Side-chain swaps in a nanobody against a Caulobacter DUF1871 family protein

The target is a DUF1871 family protein from Caulobacter: MNVDRKAALRRIDEIRRVLLADWDPLSVGSNPKLSDEYDFCLGKVLKAIDTGEAGRVVDLLVEMEDYLGVGPTNRESLAPVARRLLELPRT

The starting nanobody, numbered sequentially along its chain: QVQLQESGGGLVQAGGSLRLSCTTSGLTDNGFRLSWFRQAPGEEREFVGAIRWRSGSTDYADSVKGRFTISRDNAKNTFYLQMNSLKTEDTAVYYCAALNRDPDDPFTASLYWGQGTQVTVSS

Here is the predicted structure of the unmutated complex.
């Protein structure tokens, strides 16, 4: 495994951790057998983070909460999650 | 297209039993986890239990361990939630969900939801 692949896998793992720890609308983050529950949106989250725009990240999280059958979501409550995601190392 | 449909909900007295069904179609053989969640009015949706398709391995929330059992009937593409020793706290809409892998990318998953079925446990 080269350094670039290792960095990419680390980045995905860090996104997963933030979603489980700071977002977690299904309250599954404390169960290690369910740590992949939000994997369905990791690619979309990565894409949103790469825009650098907090509003795009919040828009995505609102869409994902609608898909999960939770909410309605106060966009203000999602801003800290978006900031955590945008602060993650890119490499 | 993946579809999940719950059935078997209803009114039951505390201490009673009820069996919910989740009928599936369109799931691939890439491996999936079938989960049950529930949501009471004004509360967040919470995990109840799950079964992995390939291994048959199960996991349950602490609040239902020993009372609820998940099983499957592969011939009917149906999963069951057997609920025993029901309590008023078990009153909720119950949803089945399937986490399935994208056949083009084994690190990508899709999550599908059923419509829900109401369980009401009276004292």
């Amino acid at each position: 495994m080269n350094v670039d692949r290792k960095a990419a896998l680390r980045r995905i793992d860090e996104i997963r951790r933030v979603l489980l720890a700071d977002w977690d609308p299904l309250s599954v983050g404390s169960n290690p057998k369910l740590s992949d529950e939000y994997d369905f949106c990791l690619g979309k989250v990565l894409k949103a983070i790469d825009t650098g725009e907090a509003g795009r990240v919040v828009d995505l999280l609102v869409e994902m909460e609608d898909y999960l059958g939770v909410g309605p979501t106060n966009r203000e409550s999602l801003a800290p999650v978006a900031r955590r995601l945008l602060e993650l190392p890119r490499t | 297209q993946v579809q999940l449909q719950e059935s078997g909900g209803g009114l039951v007295q505390a201490g009673g039993s009820l069996r919910l069904s989740c009928t599936t179609s369109g799931l691939t053989d890439n491996g999936f986890r079938l989960s049950w969640f529930r949501q009471a009015p004004g509360e967040e949706r919470e995990f109840v239990g799950a079964i992995r398709w390939r291994s048959g391995s199960t996991d349950y929330a602490d609040s239902v361990k020993g009372r609820f059992t998940i099983s499957r009937d592969n011939a009917k593409n149906t999963f069951y939630l057997q609920m025993n020793s029901l309590k008023t706290e078990d009153t909720a809409v119950y949803y089945c969900a399937a986490l399935n892998r994208d056949p083009d990318d084994p690190f990508t998953a899709s999550l599908y939801w059923g419509q829900g079925t109401q369980v009401t446990v009276s004292s």

Every structure and outcome here reflects a computed view of the interface, and none is a laboratory measurement.

Round 1 tries L111H in the binder's CDR3, where leucine rests on target F40 and makes a backbone hydrogen bond to target Y67. Engineered into the starting design, the swap is predicted to tighten binding. Histidine keeps both contacts and adds packing and another hydrogen bond with Y67, suggesting that a polar ring suits this aromatic patch. This becomes the running best.

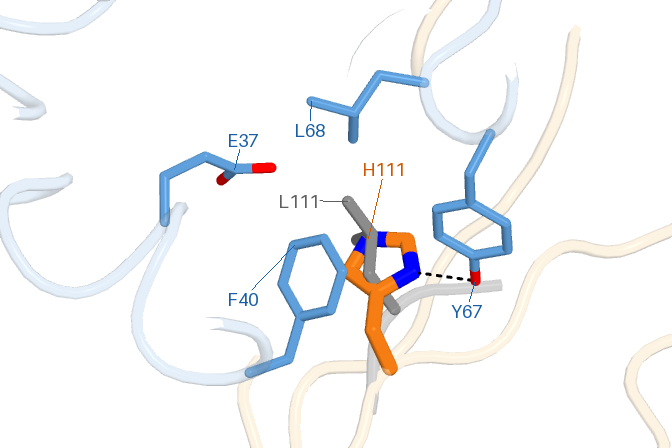
L111H beside target E37, F40, Y67 and L68, with the old side chain gray, the new one orange and target residues blue. These views use one predicted model apiece and draw its polar contacts as dashes; the text goes by what most predictions agree on, which may be fewer bonds.

Round 2 tries A109I+H111R in CDR3, where alanine touches target D39 and histidine holds target F40 and Y67. Predicted binding drops sharply. The variant cannot be placed reliably on the target, so no contacts explain the loss. The pair is dropped.

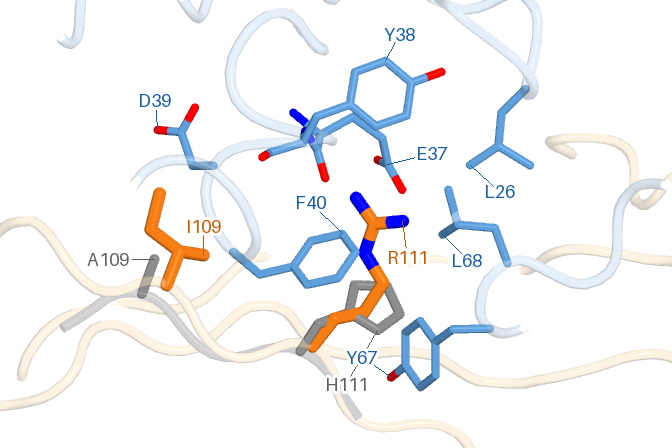
A109I+H111R overlaid on the earlier pose, with target D39, F40, Y67 and their neighbors.

Round 3 tries R52N in CDR2, where arginine forms a salt bridge with target D36 and a hydrogen bond to the backbone of target K33. Put simply, the modelled binder sticks less tightly. Asparagine finds no lasting contact, and binder H111 gives up some of its hold on target Y67. Losing the arginine's contacts with nothing in their place may be the cost, and R52 stays.

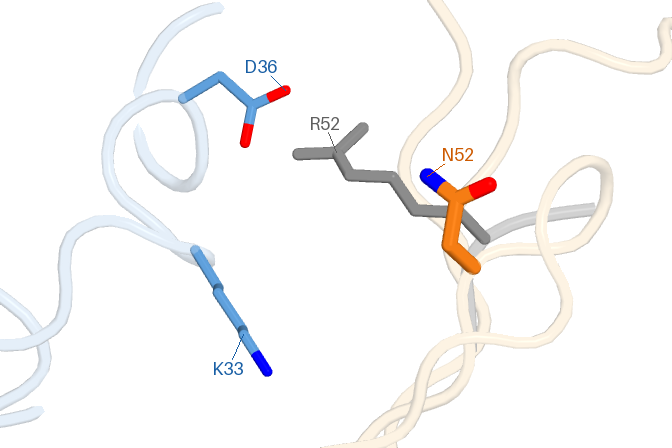
R52N with target K33 and D36.

Round 4 tries R101Y+P106T in CDR3. Arginine lies against target D36 and pairs with target D39, close to the like charge of target R16, while proline touches target L9 and I12. Adding these swaps is expected to make binding weaker. Tyrosine hydrogen-bonds to both aspartates, but threonine has no stable partner and binder F107 leaves target G43 and L46. Reduced nonpolar packing may be responsible, and neither swap is kept.

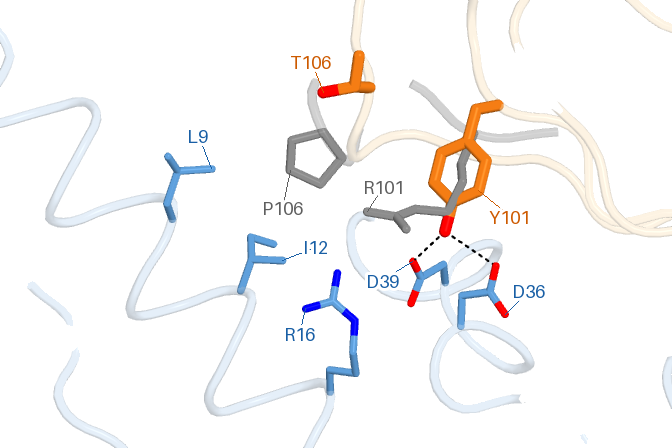
R101Y+P106T among target L9, I12, R16, D36 and D39.

Round 5 tries R52N+S55D+D59P+F107I. In CDR2, R52 holds target K33 and D36, S55 has no regular partner, and D59 meets target N31 and K33. In CDR3, F107 touches target I12, G43 and L46. The predicted direction for binding is steeply upward, and all four swaps enter the running best.

Binder P59 lies on target K33 and L34, binder N52 now bonds to the K33 backbone, and binder S57 settles against that lysine. Binder E44 gains a bond to the backbone of target G71. The new isoleucine keeps target G43 and L46, while the new aspartate makes no lasting contact here. Proline may shape CDR2 for a closer fit, though this round isolates no swap.

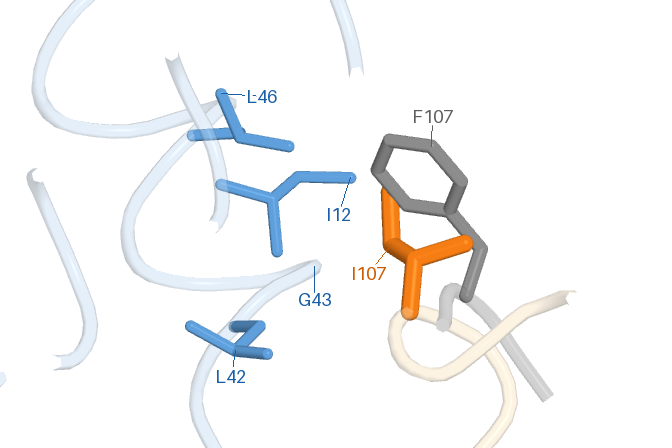
F107I with target I12, L42, G43 and L46.

Round 6 tries W53L+I107F+A109I+H111R. W53 in CDR2 has no stable contact, while the three CDR3 residues cover target G43, L46, D39, F40 and Y67. Grafting these onto the running best greatly loosens its predicted grip, and they are discarded. Binder R111 gains a salt bridge to target E37 but lacks histidine's extra bond to Y67. Binder F107 disengages and binder R101 loses target D36, perhaps because the added bulk displaces CDR3.

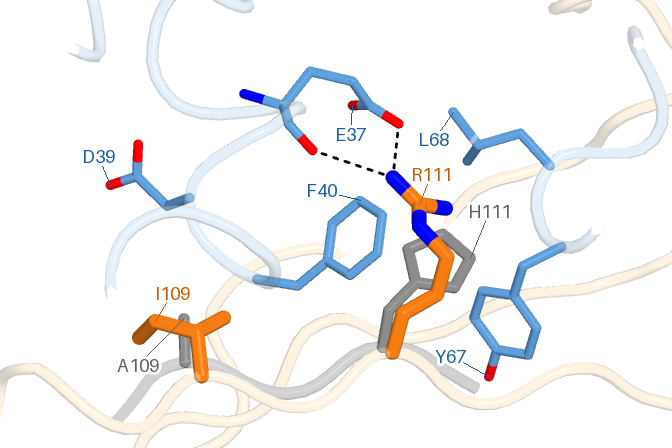
A109I+H111R near target E37, D39, F40, Y67 and L68.

Round 7 tries P59M, replacing the CDR2 proline that rests on target K33 and L34. In the running best, this swap loosens computed binding a great deal. Methionine touches the same residues, but binder N52 and S57 lose K33, and binder R45 loses its backbone bond to target G69. Proline stays, and its value probably lies in the backbone shape it imposes.

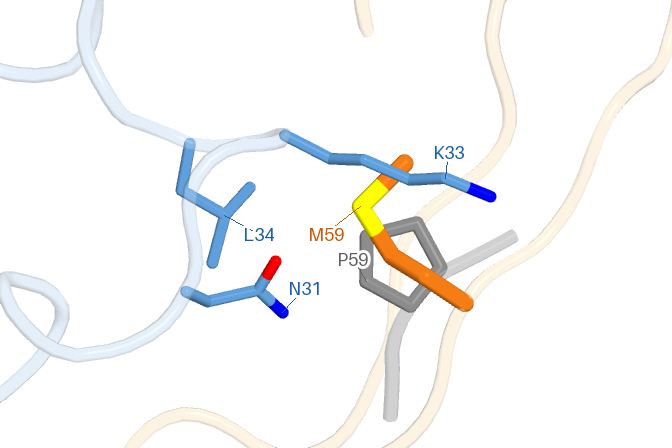
P59M beside target N31, K33 and L34.

Round 8 tries S57Q+L99M+R101L+D104P. S57 in CDR2 touches target K33. In CDR3, L99 touches target D36, R101 pairs with target D36 and D39, and the D104 backbone bonds to target R5. Predicted binding falls steeply, so the set is dropped. Methionine spreads across target D36, E37 and F40, leucine only grazes D36, and the other two keep their contacts. Binder N52 loses target K33 and binder A109 loses target F40, but no single cause stands out.

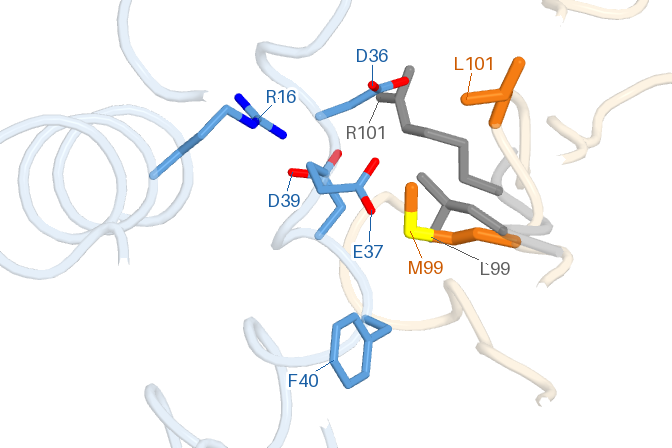
L99M+R101L with target R16, D36, E37, D39 and F40.

Round 9 tries R33H in CDR1. This arginine forms salt bridges with target D36 and E37, touches target L34 and bonds to the backbone of target K33. The binder is predicted to stick far less tightly. Histidine still hydrogen-bonds to both acids, but being shorter and mostly neutral, it probably cannot replace arginine's reach and charge. R33 stays.

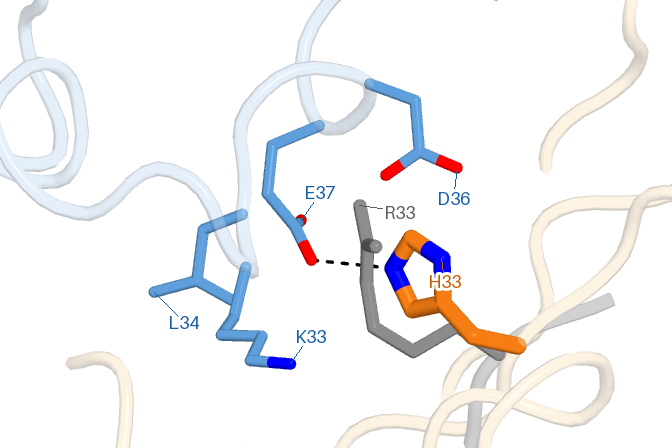
R33H with target K33, L34, D36 and E37.

Round 10 tries A109E, at the CDR3 alanine tucked against target D39 and F40. Adding it is expected to make binding much weaker. Glutamate keeps both contacts but brings a negative charge next to D39, making repulsion the likely reason. Alanine is retained.

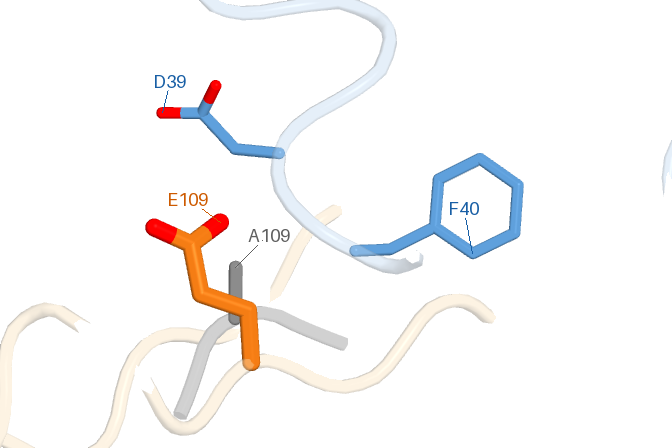
A109E against target D39 and F40.

Round 11 tries S57E+L99F+S110R+Y112R. Binder S57 and L99 touch target K33 and D36 respectively, while S110 and Y112 in CDR3 just brush target F40 and Y67. The computed direction for binding is sharply downward, and nothing is kept. The binder shifts position, with phenylalanine on target L26 and L68 and new salt bridges from binder E57 to target K33 and binder R110 to target D66. These apparently fail to offset the hydrogen bonds lost by binder R33 and E44.

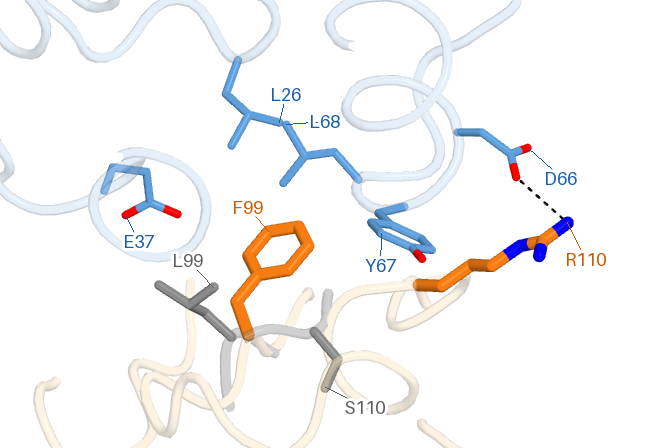
L99F+S110R with target L26, E37, D66, Y67 and L68, the old binder superimposed on the new pose.

Round 12 tries R101Y alone, at the CDR3 arginine paired with target D36 and D39. Grafting it onto the running best leaves the predicted grip about the same. Tyrosine rests on D36 and hydrogen-bonds to it, suggesting that these salt bridges are dispensable. The swap is not carried forward.

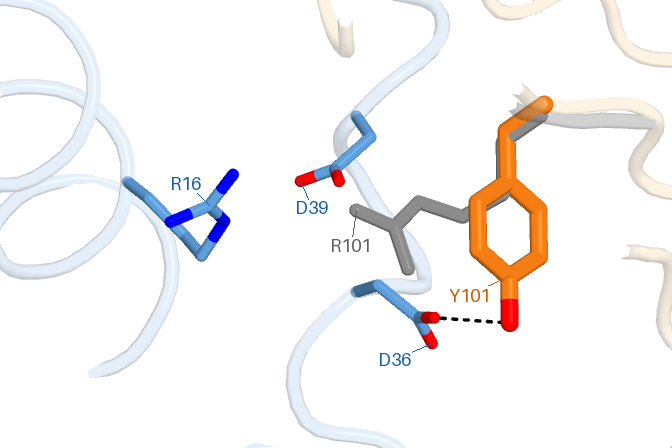
R101Y near target R16, D36 and D39.

Round 13 tries S57Q+P59G+D104S+P106I. The CDR2 pair covers target K33 and L34, the backbone of binder D104 bonds to target R5, and binder P106 skims target I12, R16, D39 and L42. Together the swaps greatly loosen modelled binding and are set aside. No dependable bound arrangement emerges. Removing two prolines could leave the loops too flexible, but there are no contacts to check this against.

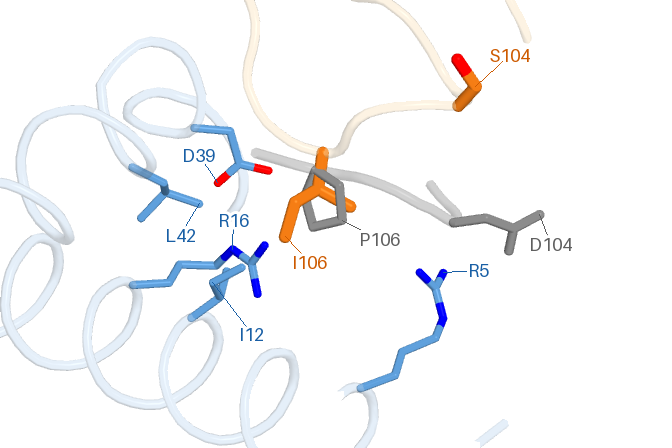
D104S+P106I with target R5, I12, R16, D39 and L42.

Round 14 tries R101Y+P106L in CDR3, where arginine pairs with target D36 and D39 and proline lightly touches the patch around target I12. Predicted binding drops, and the pair is rejected. Tyrosine bonds to both aspartates, leucine finds no firm contact, and binder D104 and A109 lose target R5 and F40. Since R101Y alone is neutral, P106L is the likelier cause.

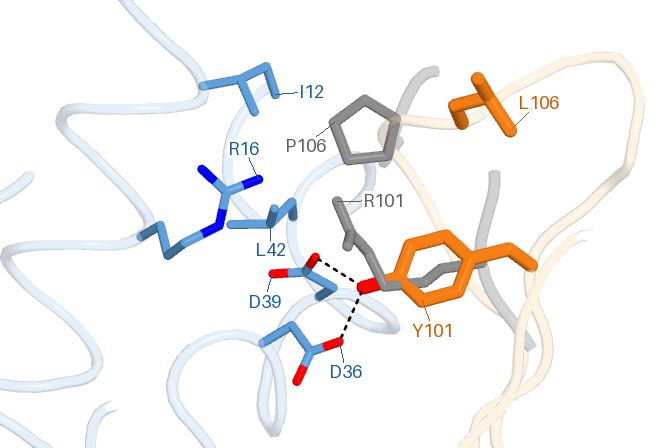
R101Y+P106L among target I12, R16, D36, D39 and L42.

Round 15 tries P59D+P106L, replacing the prolines that lie on target K33 and L34 and near target I12. In the prediction, this binder sticks far less tightly, so both prolines stay. Aspartate bonds to target N31 and pairs with K33, and leucine reaches target L9. However, binder R45, N52 and S57 lose the same contacts as with P59M, again pointing to a shaping role for P59.

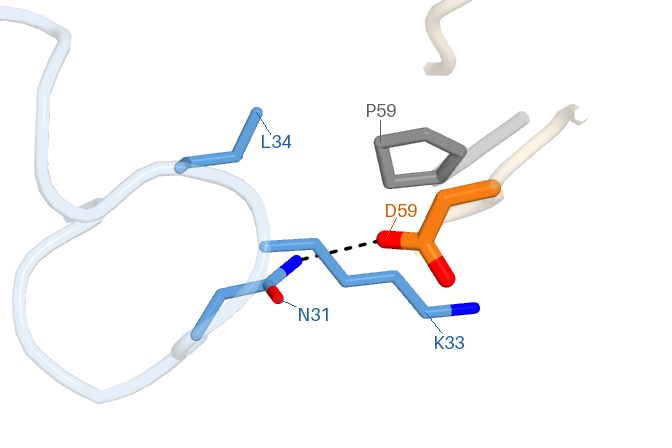
P59D beside target N31, K33 and L34.

Round 16 tries L99H+A109N in CDR3, where leucine touches target D36 and alanine meets target D39 and F40. Adding the pair is expected to weaken binding greatly, and it is dropped. Histidine bonds to target E37 and asparagine to the F40 backbone, while binder R33 loses its bond to target K33. The new bonds may not repay the cost of burying polar groups.

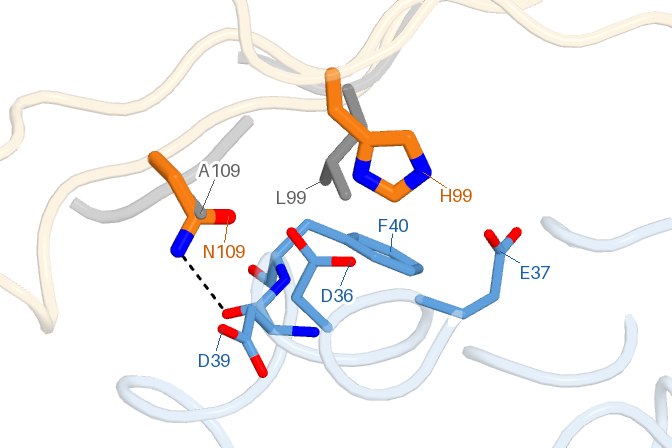
L99H+A109N with target D36, E37, D39 and F40.

Round 17 tries D104S, at a CDR3 residue whose backbone bonds to target R5. Predicted binding moves in neither direction to speak of. Serine makes no lasting contact and binder A109 loses target F40, so both contacts seem to count for little. The running best is unchanged.

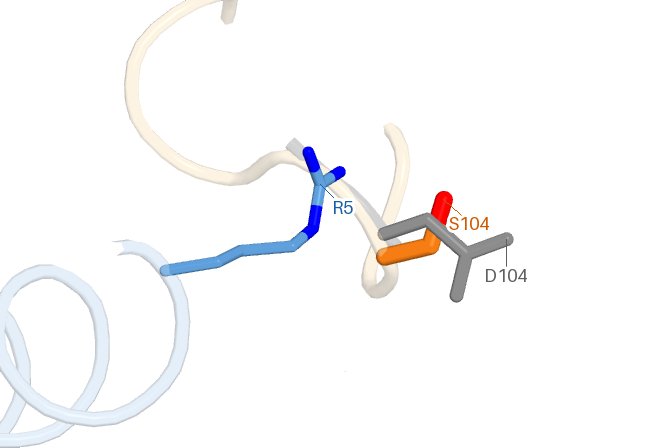
D104S with target R5.

Round 18 tries R101L+S110K in CDR3, where arginine pairs with target D36 and D39 and serine grazes target F40. Grafting both onto the running best improves its predicted grip, and they are kept. Leucine rests on D36, and lysine still only grazes F40. Binder L99 moves from D36 to target E37, and binder P106 settles onto target I12. Removing a positive charge near target R16 might help, but R101Y does that without a gain, so the contacts leave the cause open.

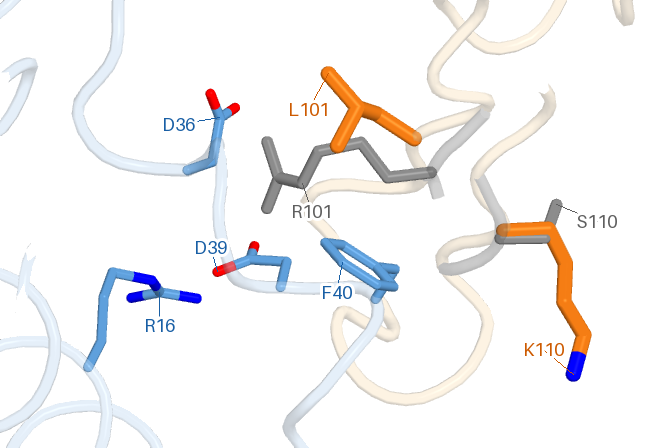
R101L+S110K near target R16, D36, D39 and F40.

Round 19 tries S57N+P59D+L101R+H111R. The CDR2 pair touches target K33 and L34, binder L101 touches target D36, and binder H111 holds target F40 and Y67. Engineered into the running best, the set loosens predicted binding severely and is discarded. The arginines form salt bridges with target D36 and E37, and aspartate bonds to target N31. Yet binder positions 52, 55 and 57 all lose K33, which resembles the earlier replacements of P59, although the swaps cannot be separated here.

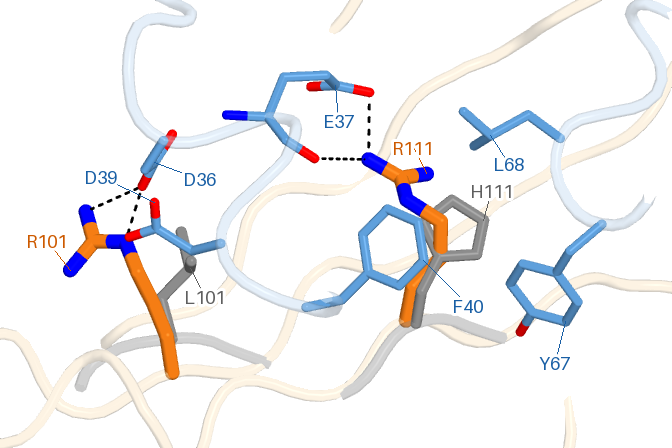
L101R+H111R with target D36, E37, D39, F40, Y67 and L68.

The best design overall comes from round 18 and carries R52N+S55D+D59P+R101L+F107I+S110K+L111H. It is predicted to bind far better than the start, with a confidently modelled interface.

Its sequence: QVQLQESGGGLVQAGGSLRLSCTTSGLTDNGFRLSWFRQAPGEEREFVGAINWRDGSTPYADSVKGRFTISRDNAKNTFYLQMNSLKTEDTAVYYCAALNLDPDDPITAKHYWGQGTQVTVSS

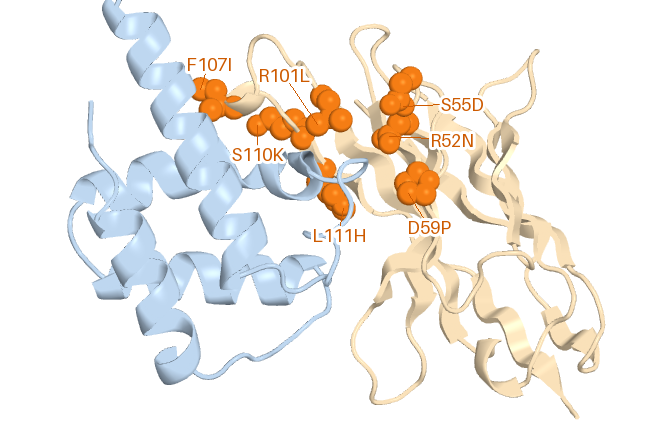
The whole final complex, with the target pale blue, the binder pale orange and side chains that differ from the start as orange spheres.

The predictions favor a binder with arginine at 33 to pair with target D36 and E37, and histidine at 111 to meet target F40 and Y67. They favor proline at 59, with binder N52, D55 and S57 gathered around target K33, though N52 is unfavorable when introduced alone. In CDR3 they favor a small alanine at 109, proline at 106, and aliphatic residues at 99, 101 and 107, although of these only position 109 shows a preference in a single swap. Framework F37, E44, R45, F47 and W113, never varied, cover target L26, V28, L34 and Y67 through G71.

The predictions disfavor an acid beside target D39, histidine in place of binder R33, and every variant tried that removes either proline or puts arginine at 111. Extra salt bridges are a poor guide, since several variants gain them while losing established contacts, and their predicted binding falls.